# Side-chain choices in a minibinder against Contactin-4

This site on a fibronectin type-III domain of human Contactin-4 posed a problem of mixed chemistry. Methionine, valine, leucine and isoleucine side chains lay across its strands and loops, among acidic and polar neighbours. A binder had to cover the greasy groups without leaving the polar ones short of water or hydrogen-bond partners.

Target sequence: PPEAVTIDEITDTTAQLSWRPGPDNHSPITMYVIQARTPFSVGWQAVSTVPELIDGKTFTATVVGLNPWVEYEFRTVAANVIGIGEPSRPSEKRRTEEA

Starting minibinder, 92 residues: GPIAKRRKDSDGNMIFALAEISDGVLIIVIITFINPKKKGENNPGYDTSPLVEEISIKAKDIDKIESKIKNLSDDQKELVRKLVKKAKEELQ

Co-folded model of the target and the binder:
Amino acid sequence: PPEAVTIDEITDTTAQLSWRPGPDNHSPITMYVIQARTPFSVGWQAVSTVPELIDGKTFTATVVGLNPWVEYEFRTVAANVIGIGEPSRPSEKRRTEEA
Amino acid sequence: GPIAKRRKDSDGNMIFALAEISDGVLIIVIITFINPKKKGENNPGYDTSPLVEEISIKAKDIDKIESKIKNLSDDQKELVRKLVKKAKEELQ
């Protein structure tokens, strides 16, 4: 799995993330998907990012469409045509800014 | 870069399609990350594994893709069509 996500900056509706790759399974990673969780959900939701598609050679992305004044955790999932890796450890919890 | 597309469906599920061309075969994988619901509402809200569909088609038969995707949802079909369009460009 990828290494734990770091939150580099956060606004009211966005979060700038970075991570490090984990080992591949004899196949290069095609993409990463970012997931987020809040106290108001029981699970992880895939979130929209810039770039919209995070290719396997990219280790930063901006999460968009977040709600203001909400506590989030983030994790990353690596994928290719062979399979989907185990999720990273979650980031620290961080609250978005007020609107 | 990778042949991939993304789409969000009306339930908030995030659908990814990715493709690789190997040995004259186009392999398409569709991965759906299910939108979790609040606990105690309409659904159990479990943190479920993504749903995965796989499609293979010989590059020479790429124009027959519609028969391979007929049982997919409309959102999945649109993703596959966009992916195939991009893959055809890569085959040129």

All structures and binding outcomes described here were computed, and none was measured.

The starting binder met the target with three strands and several loop residues. A script chose the mutations, and each mutant was compared with the parent, meaning the best design up to that point. Residues belong to the binder unless marked as the target's.

## 1. K5Y, F16Q and K39F

Change: K5Y, F16Q and K39F. Predicted effect on the binder's hold on the target: far looser. F16, on the second strand, had rested against target M31, V33 and L53, whereas K5 only grazed the target and K39 had no lasting contact. The mutant could not be placed reliably. Putting a polar amide on that hydrophobic patch was the likeliest cause, although F16Q was not tested alone.

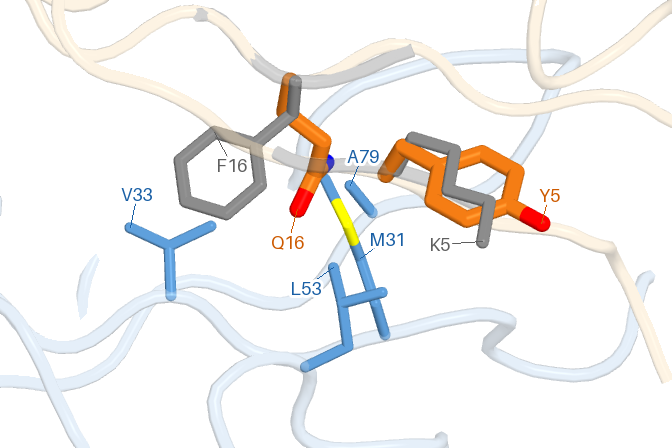
F16Q and K5Y laid onto the parent's pose near target M31, V33 and L53, with old side chains gray, new ones orange and target residues blue. Throughout, dashed lines are the polar contacts of just the one model drawn; the text goes by what most predictions agree on, which may be fewer bonds.

## 2. D47W

Evaluated D47W. Predicted verdict: a large loss. Loop residue D47 had formed a salt bridge with target R75, and no dependable binding pose emerged with tryptophan there. Either the missing charge or the added bulk could have been responsible.

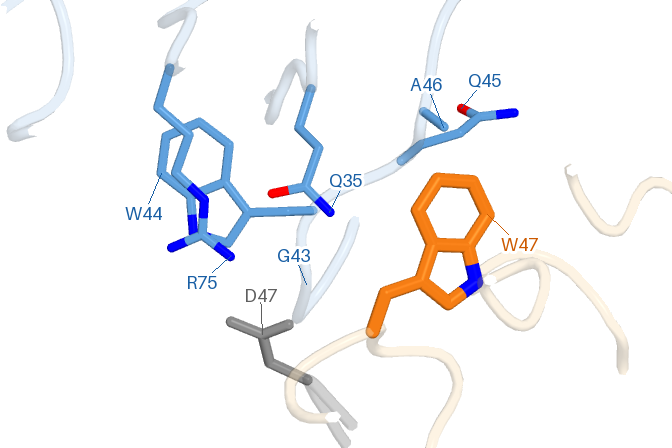
D47W laid onto the parent's pose, with target Q35, G43, W44 and R75.

## 3. V29L

With V29L, the binder was predicted to bind the target more avidly. On the third strand, valine had touched target V81, while leucine reached both V81 and G83 of that target loop. The extra carbon probably extended the nonpolar contact without crowding it. This mutant became the parent.

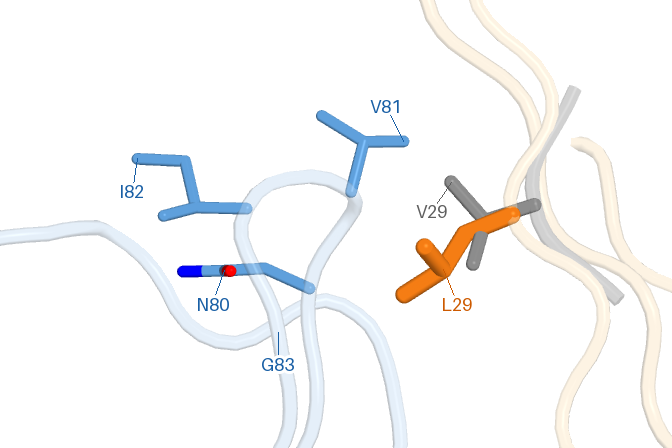
V29L beside target N80, V81, I82 and G83.

## 4. P36I and P50L

Modelled affinity following P36I and P50L turned out much lower. P36 had lain along target G43, W44 and Q45, but isoleucine met target V42 instead. L50 kept little of the proline's contact with target I84, and N35 lost its hydrogen bond to target Q45. The rigid proline rings may have held these loop segments in place, though their separate roles were unresolved.

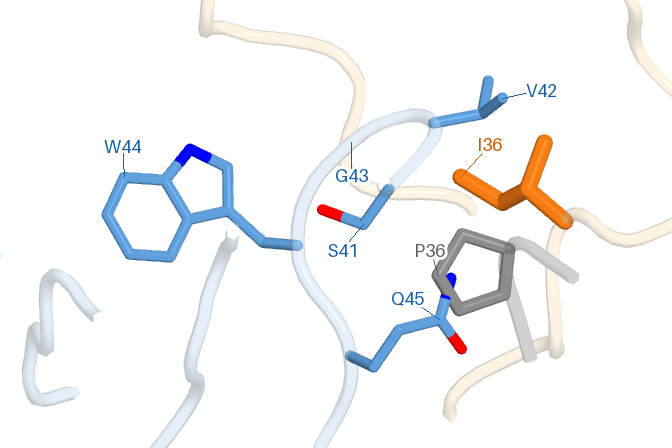
P36I beside the target loop from S41 to Q45.

## 5. Y46E

Where Y46E was made, the binder's predicted affinity was roughly preserved. Neither side chain at this loop position kept in touch with the target. Elsewhere, K37 gained a backbone hydrogen bond with target V42, and K39 bonded to the backbone of target P39 and F40. These additions brought no evident benefit, and the parent was retained.

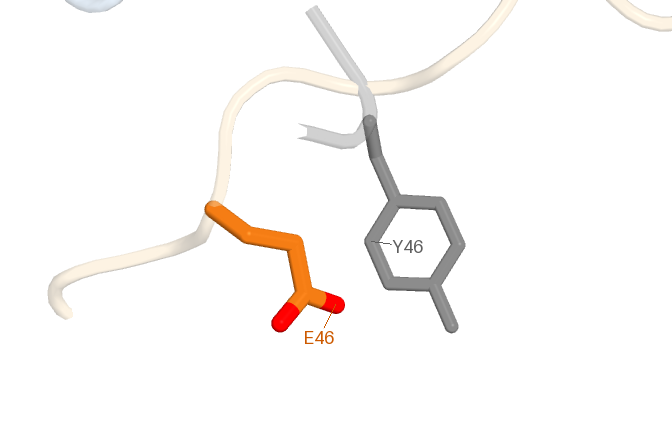
Y46E with the parent laid onto the mutant's pose and no target residue near enough to draw.

## 6. R6E and L29E

Change: R6E and L29E. Computed effect on the binder's hold: far looser. R6 had formed a salt bridge with target E52, and L29 had covered target V81 and G83. No credible complex was found for the mutant. One glutamate would have faced a like charge and the other a greasy surface, so either could have done the damage.

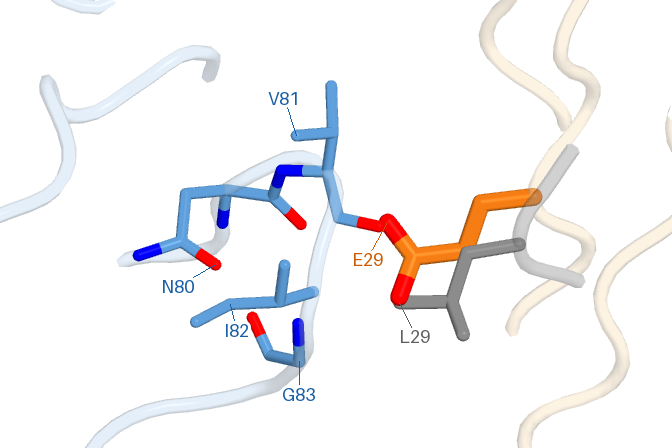
L29E with target N80, V81, I82 and G83.

## 7. K5A, R6N and I27T

Evaluated K5A, R6N and I27T. Predicted verdict: a gain. N6 gave up the arginine's salt bridge but hydrogen-bonded to the backbone of target E52 and lay against target E52 and L53. Positions 5 and 27 stayed marginal to the interface, and P2 lost contact with target T30. A short, neutral amide may have suited this spot better than a long, charged side chain, but no mutant isolated R6N. All three mutations passed into the new parent.

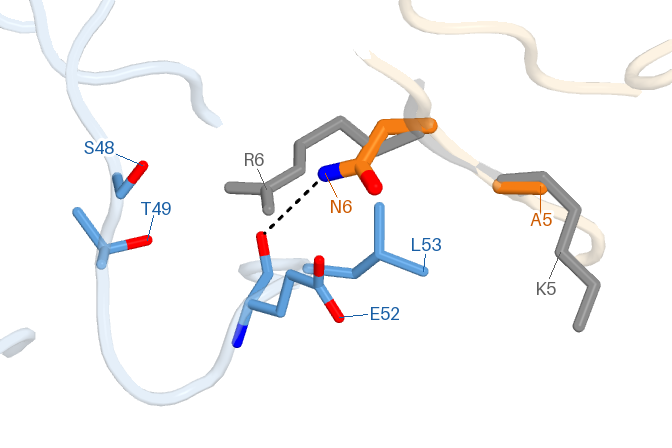
R6N and K5A near target S48, T49, E52 and L53.

## 8. L18N, P44A and T48I

With L18N, P44A and T48I, the binder was expected to bind much less avidly. L18 had nestled among target M31, A79, N80 and V81, while neither loop residue had a persistent contact. The mutant's placement was uncertain. Asparagine, close to leucine in size but costly to remove from water, was the main suspect, although the loop mutations could have disturbed the fold.

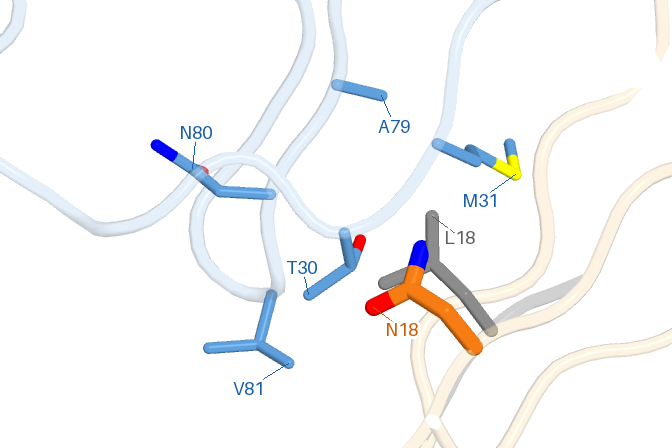
L18N with target T30, M31, A79, N80 and V81.

## 9. A19M, F33Y and I34W

Predicted affinity following A19M, F33Y and I34W turned out far lower. F33 had pressed against target V33, Q35 and A46, whereas A19 and I34 only skimmed target V81 and W44, respectively. The mutant yielded no trustworthy pose. Tyrosine's hydroxyl may have been buried without a partner, or the other two enlarged side chains may have strained the binder.

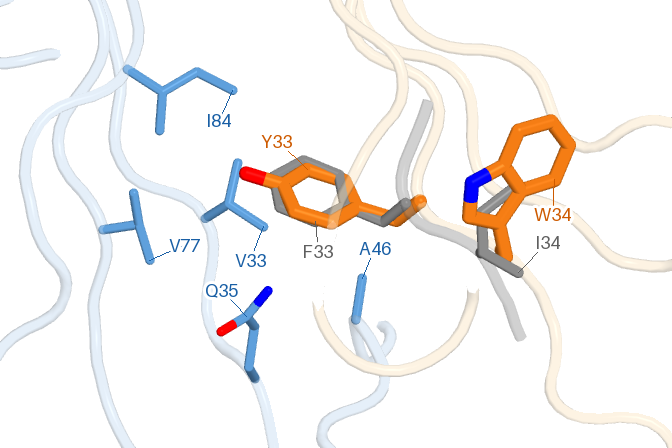
F33Y and I34W with target V33, Q35, A46 and I84.

## 10. A4M and K37E

Where A4M and K37E were made, the binder's computed affinity climbed. Alanine had scarcely reached target L53, but methionine stretched from the first strand across target M31, L53 and D55. E37 hydrogen-bonded to the backbone of target V42, where lysine had made no stable contact. F33 also gained contact with target I84, and D47 with target G43. Filling the space at position 4 plausibly helped, though the credit could not be divided. Both mutations were carried forward.

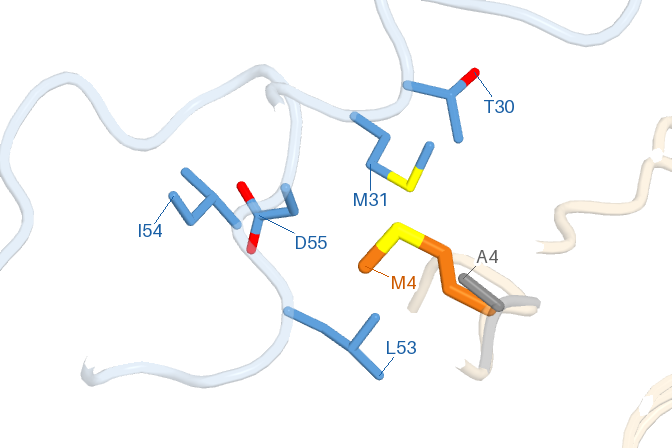
A4M beside target M31, L53 and D55.

## 11. M4F, A5V and E37L

Change: M4F, A5V and E37L. Modelled effect on the binder's hold: much looser. Phenylalanine kept methionine's partners and added target T30 and I54, while position 5 remained peripheral. L37 lost the hydrogen bond to target V42 and only brushed target Q45. T27 settled onto target V81, and D47 left target G43. The lost bond or an awkward fit of the rigid ring may have outweighed the wider contact.

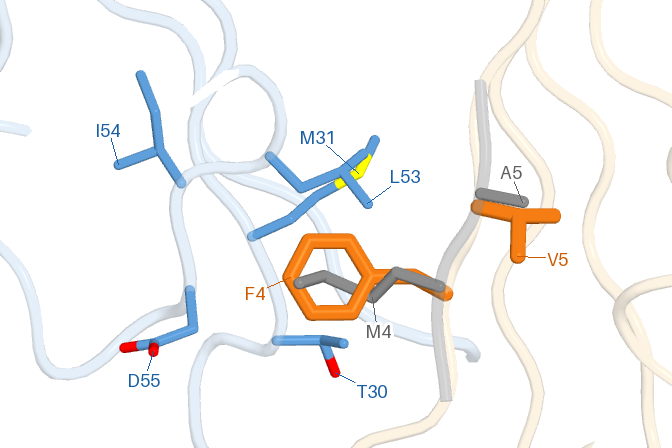
M4F and A5V near target T30, M31, L53, I54 and D55.

## 12. M4L and M14I

Evaluated M4L and M14I. Predicted verdict: a heavy loss. L4 touched the same target residues as M4, but I14 kept target A46 and lost target V47. N6 also lost its bond to the backbone of target E52, and L18 parted from target M31. Branched side chains may have fitted less easily than flexible methionines and displaced their neighbours, though neither mutation was tried separately.

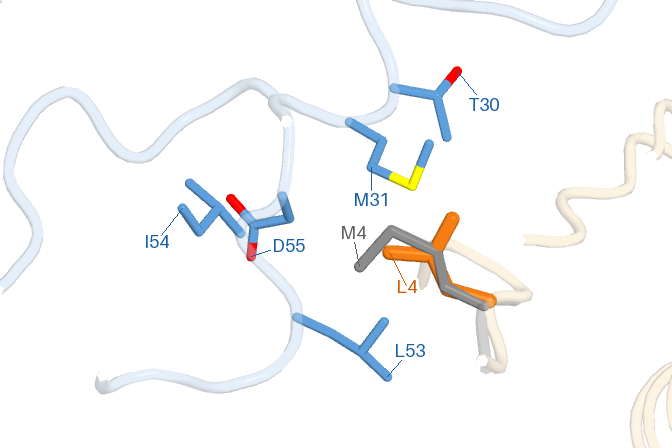
M4L beside target M31, L53 and D55.

## 13. S49P

With S49P, the binder was predicted to bind about as before. Neither serine nor proline engaged the target steadily, and the loop apparently tolerated the stiffer residue. D47 lost its contact with target G43 at no clear cost. The parent stayed unchanged.

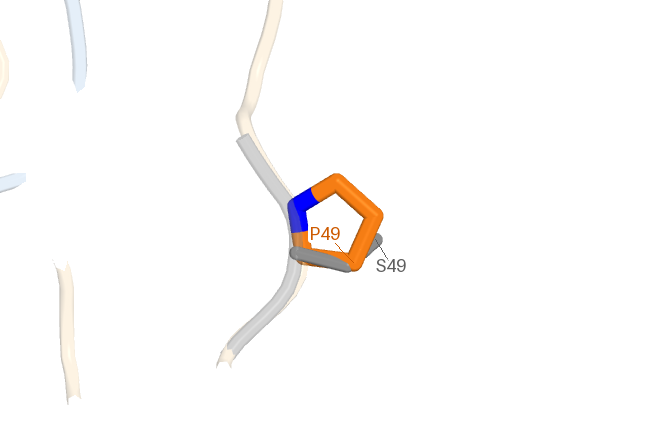
S49P, with no target residue close enough to be shown.

## 14. L18A

Computed affinity following L18A turned out much lower. Leucine's contacts with target M31, A79, N80 and V81 dwindled to a faint touch on target T30 and M31. D47 left target G43 and regained its salt bridge with target R75, which did not compensate. This single mutation suggested that position 18 needed nonpolar bulk, in keeping with the earlier mutant containing L18N.

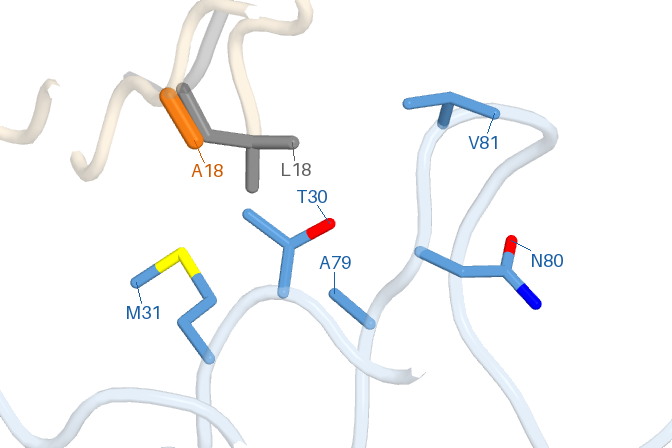
L18A with target T30, M31, A79, N80 and V81.

## 15. P36V

Where P36V was made, the binder's modelled affinity was essentially preserved. Valine stayed against target Q45 and added a backbone hydrogen bond to it, while N35 lost its own bond to that residue and D47 left target G43. The exchanges may have cancelled out, and the parent was kept. Proline was thus dispensable here, hinting that the loss in mutant 4 arose from P50L or from isoleucine specifically.

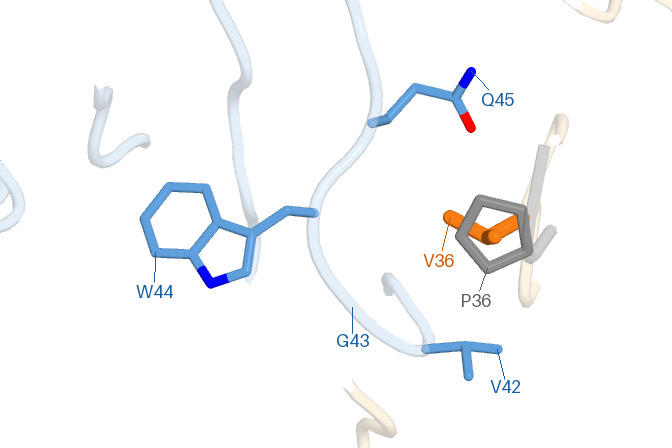
P36V beside target V42, G43, W44 and Q45.

## 16. A19W and L29W

Change: A19W and L29W. Predicted effect on the binder's hold: far looser. L29 had fitted against target V81 and G83, with A19 at the fringe of target V81. No convincing bound arrangement remained. Tryptophan was probably too large for a space that suited leucine, although A19W could also have disrupted the binder.

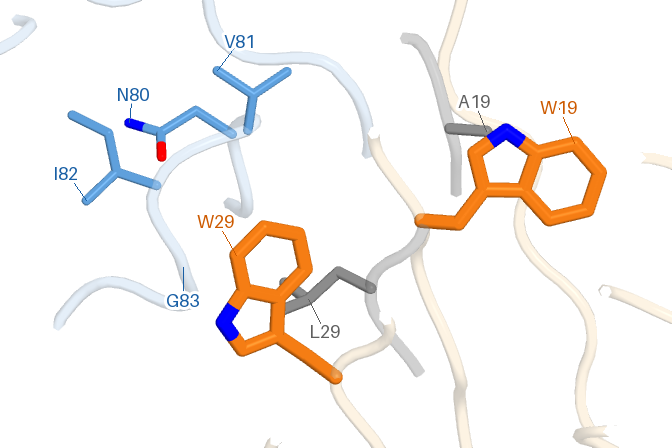
L29W and A19W with target N80, V81, I82 and G83.

## The resulting design and what the target favored

The best design was mutant 10, which carried A4M, K5A, R6N, I27T, V29L and K37E. It was predicted to bind far better than the starting design, and its interface was modelled with confidence.

Final sequence: GPIMANRKDSDGNMIFALAEISDGVLTILIITFINPEKKGENNPGYDTSPLVEEISIKAKDIDKIESKIKNLSDDQKELVRKLVKKAKEELQ

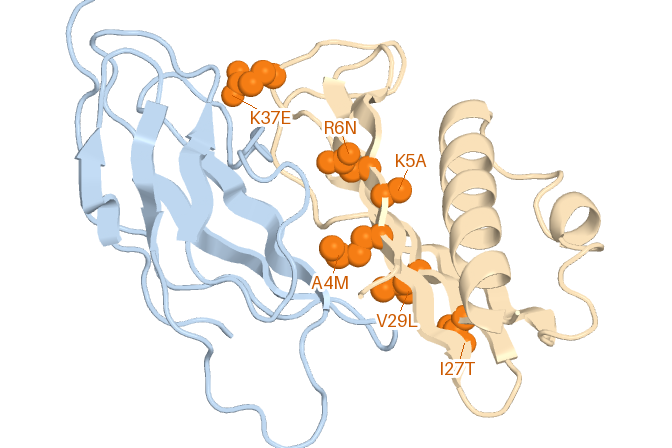
The whole final complex, with the target pale blue, the binder pale orange and side chains that differ from the start as orange spheres.

The predictions favored a hydrophobic face of well-sized side chains across the three strands. Aromatic F16 and flexible M4 covered target M31 and L53, while leucines at 18 and 29 met the region around target V81. M14 lay on target A46 and V47, and the ring of F33 on target V33, Q35 and A46. I31, F33 and P50 shared target I84. The evidence was cleanest at positions 18 and 29, where single mutations favored leucine over a smaller residue.

Around that face, the favored design used polar residues for hydrogen bonds: N6 and E37 to the backbone of target E52 and V42, respectively, and N35 to target Q45. Loop positions 36, 46 and 49 each tolerated a substitution without clear gain.

The predictions argued against shrinking L18 or replacing D47 with tryptophan. Less directly, because the mutations came in groups, they disfavored polar residues at 16, 18, 29 and 33, an acid facing target E52, and tryptophan at 29. The same caution applied to swapping M4 or M14 for branched side chains, M4 for an aromatic one, or P50 for leucine.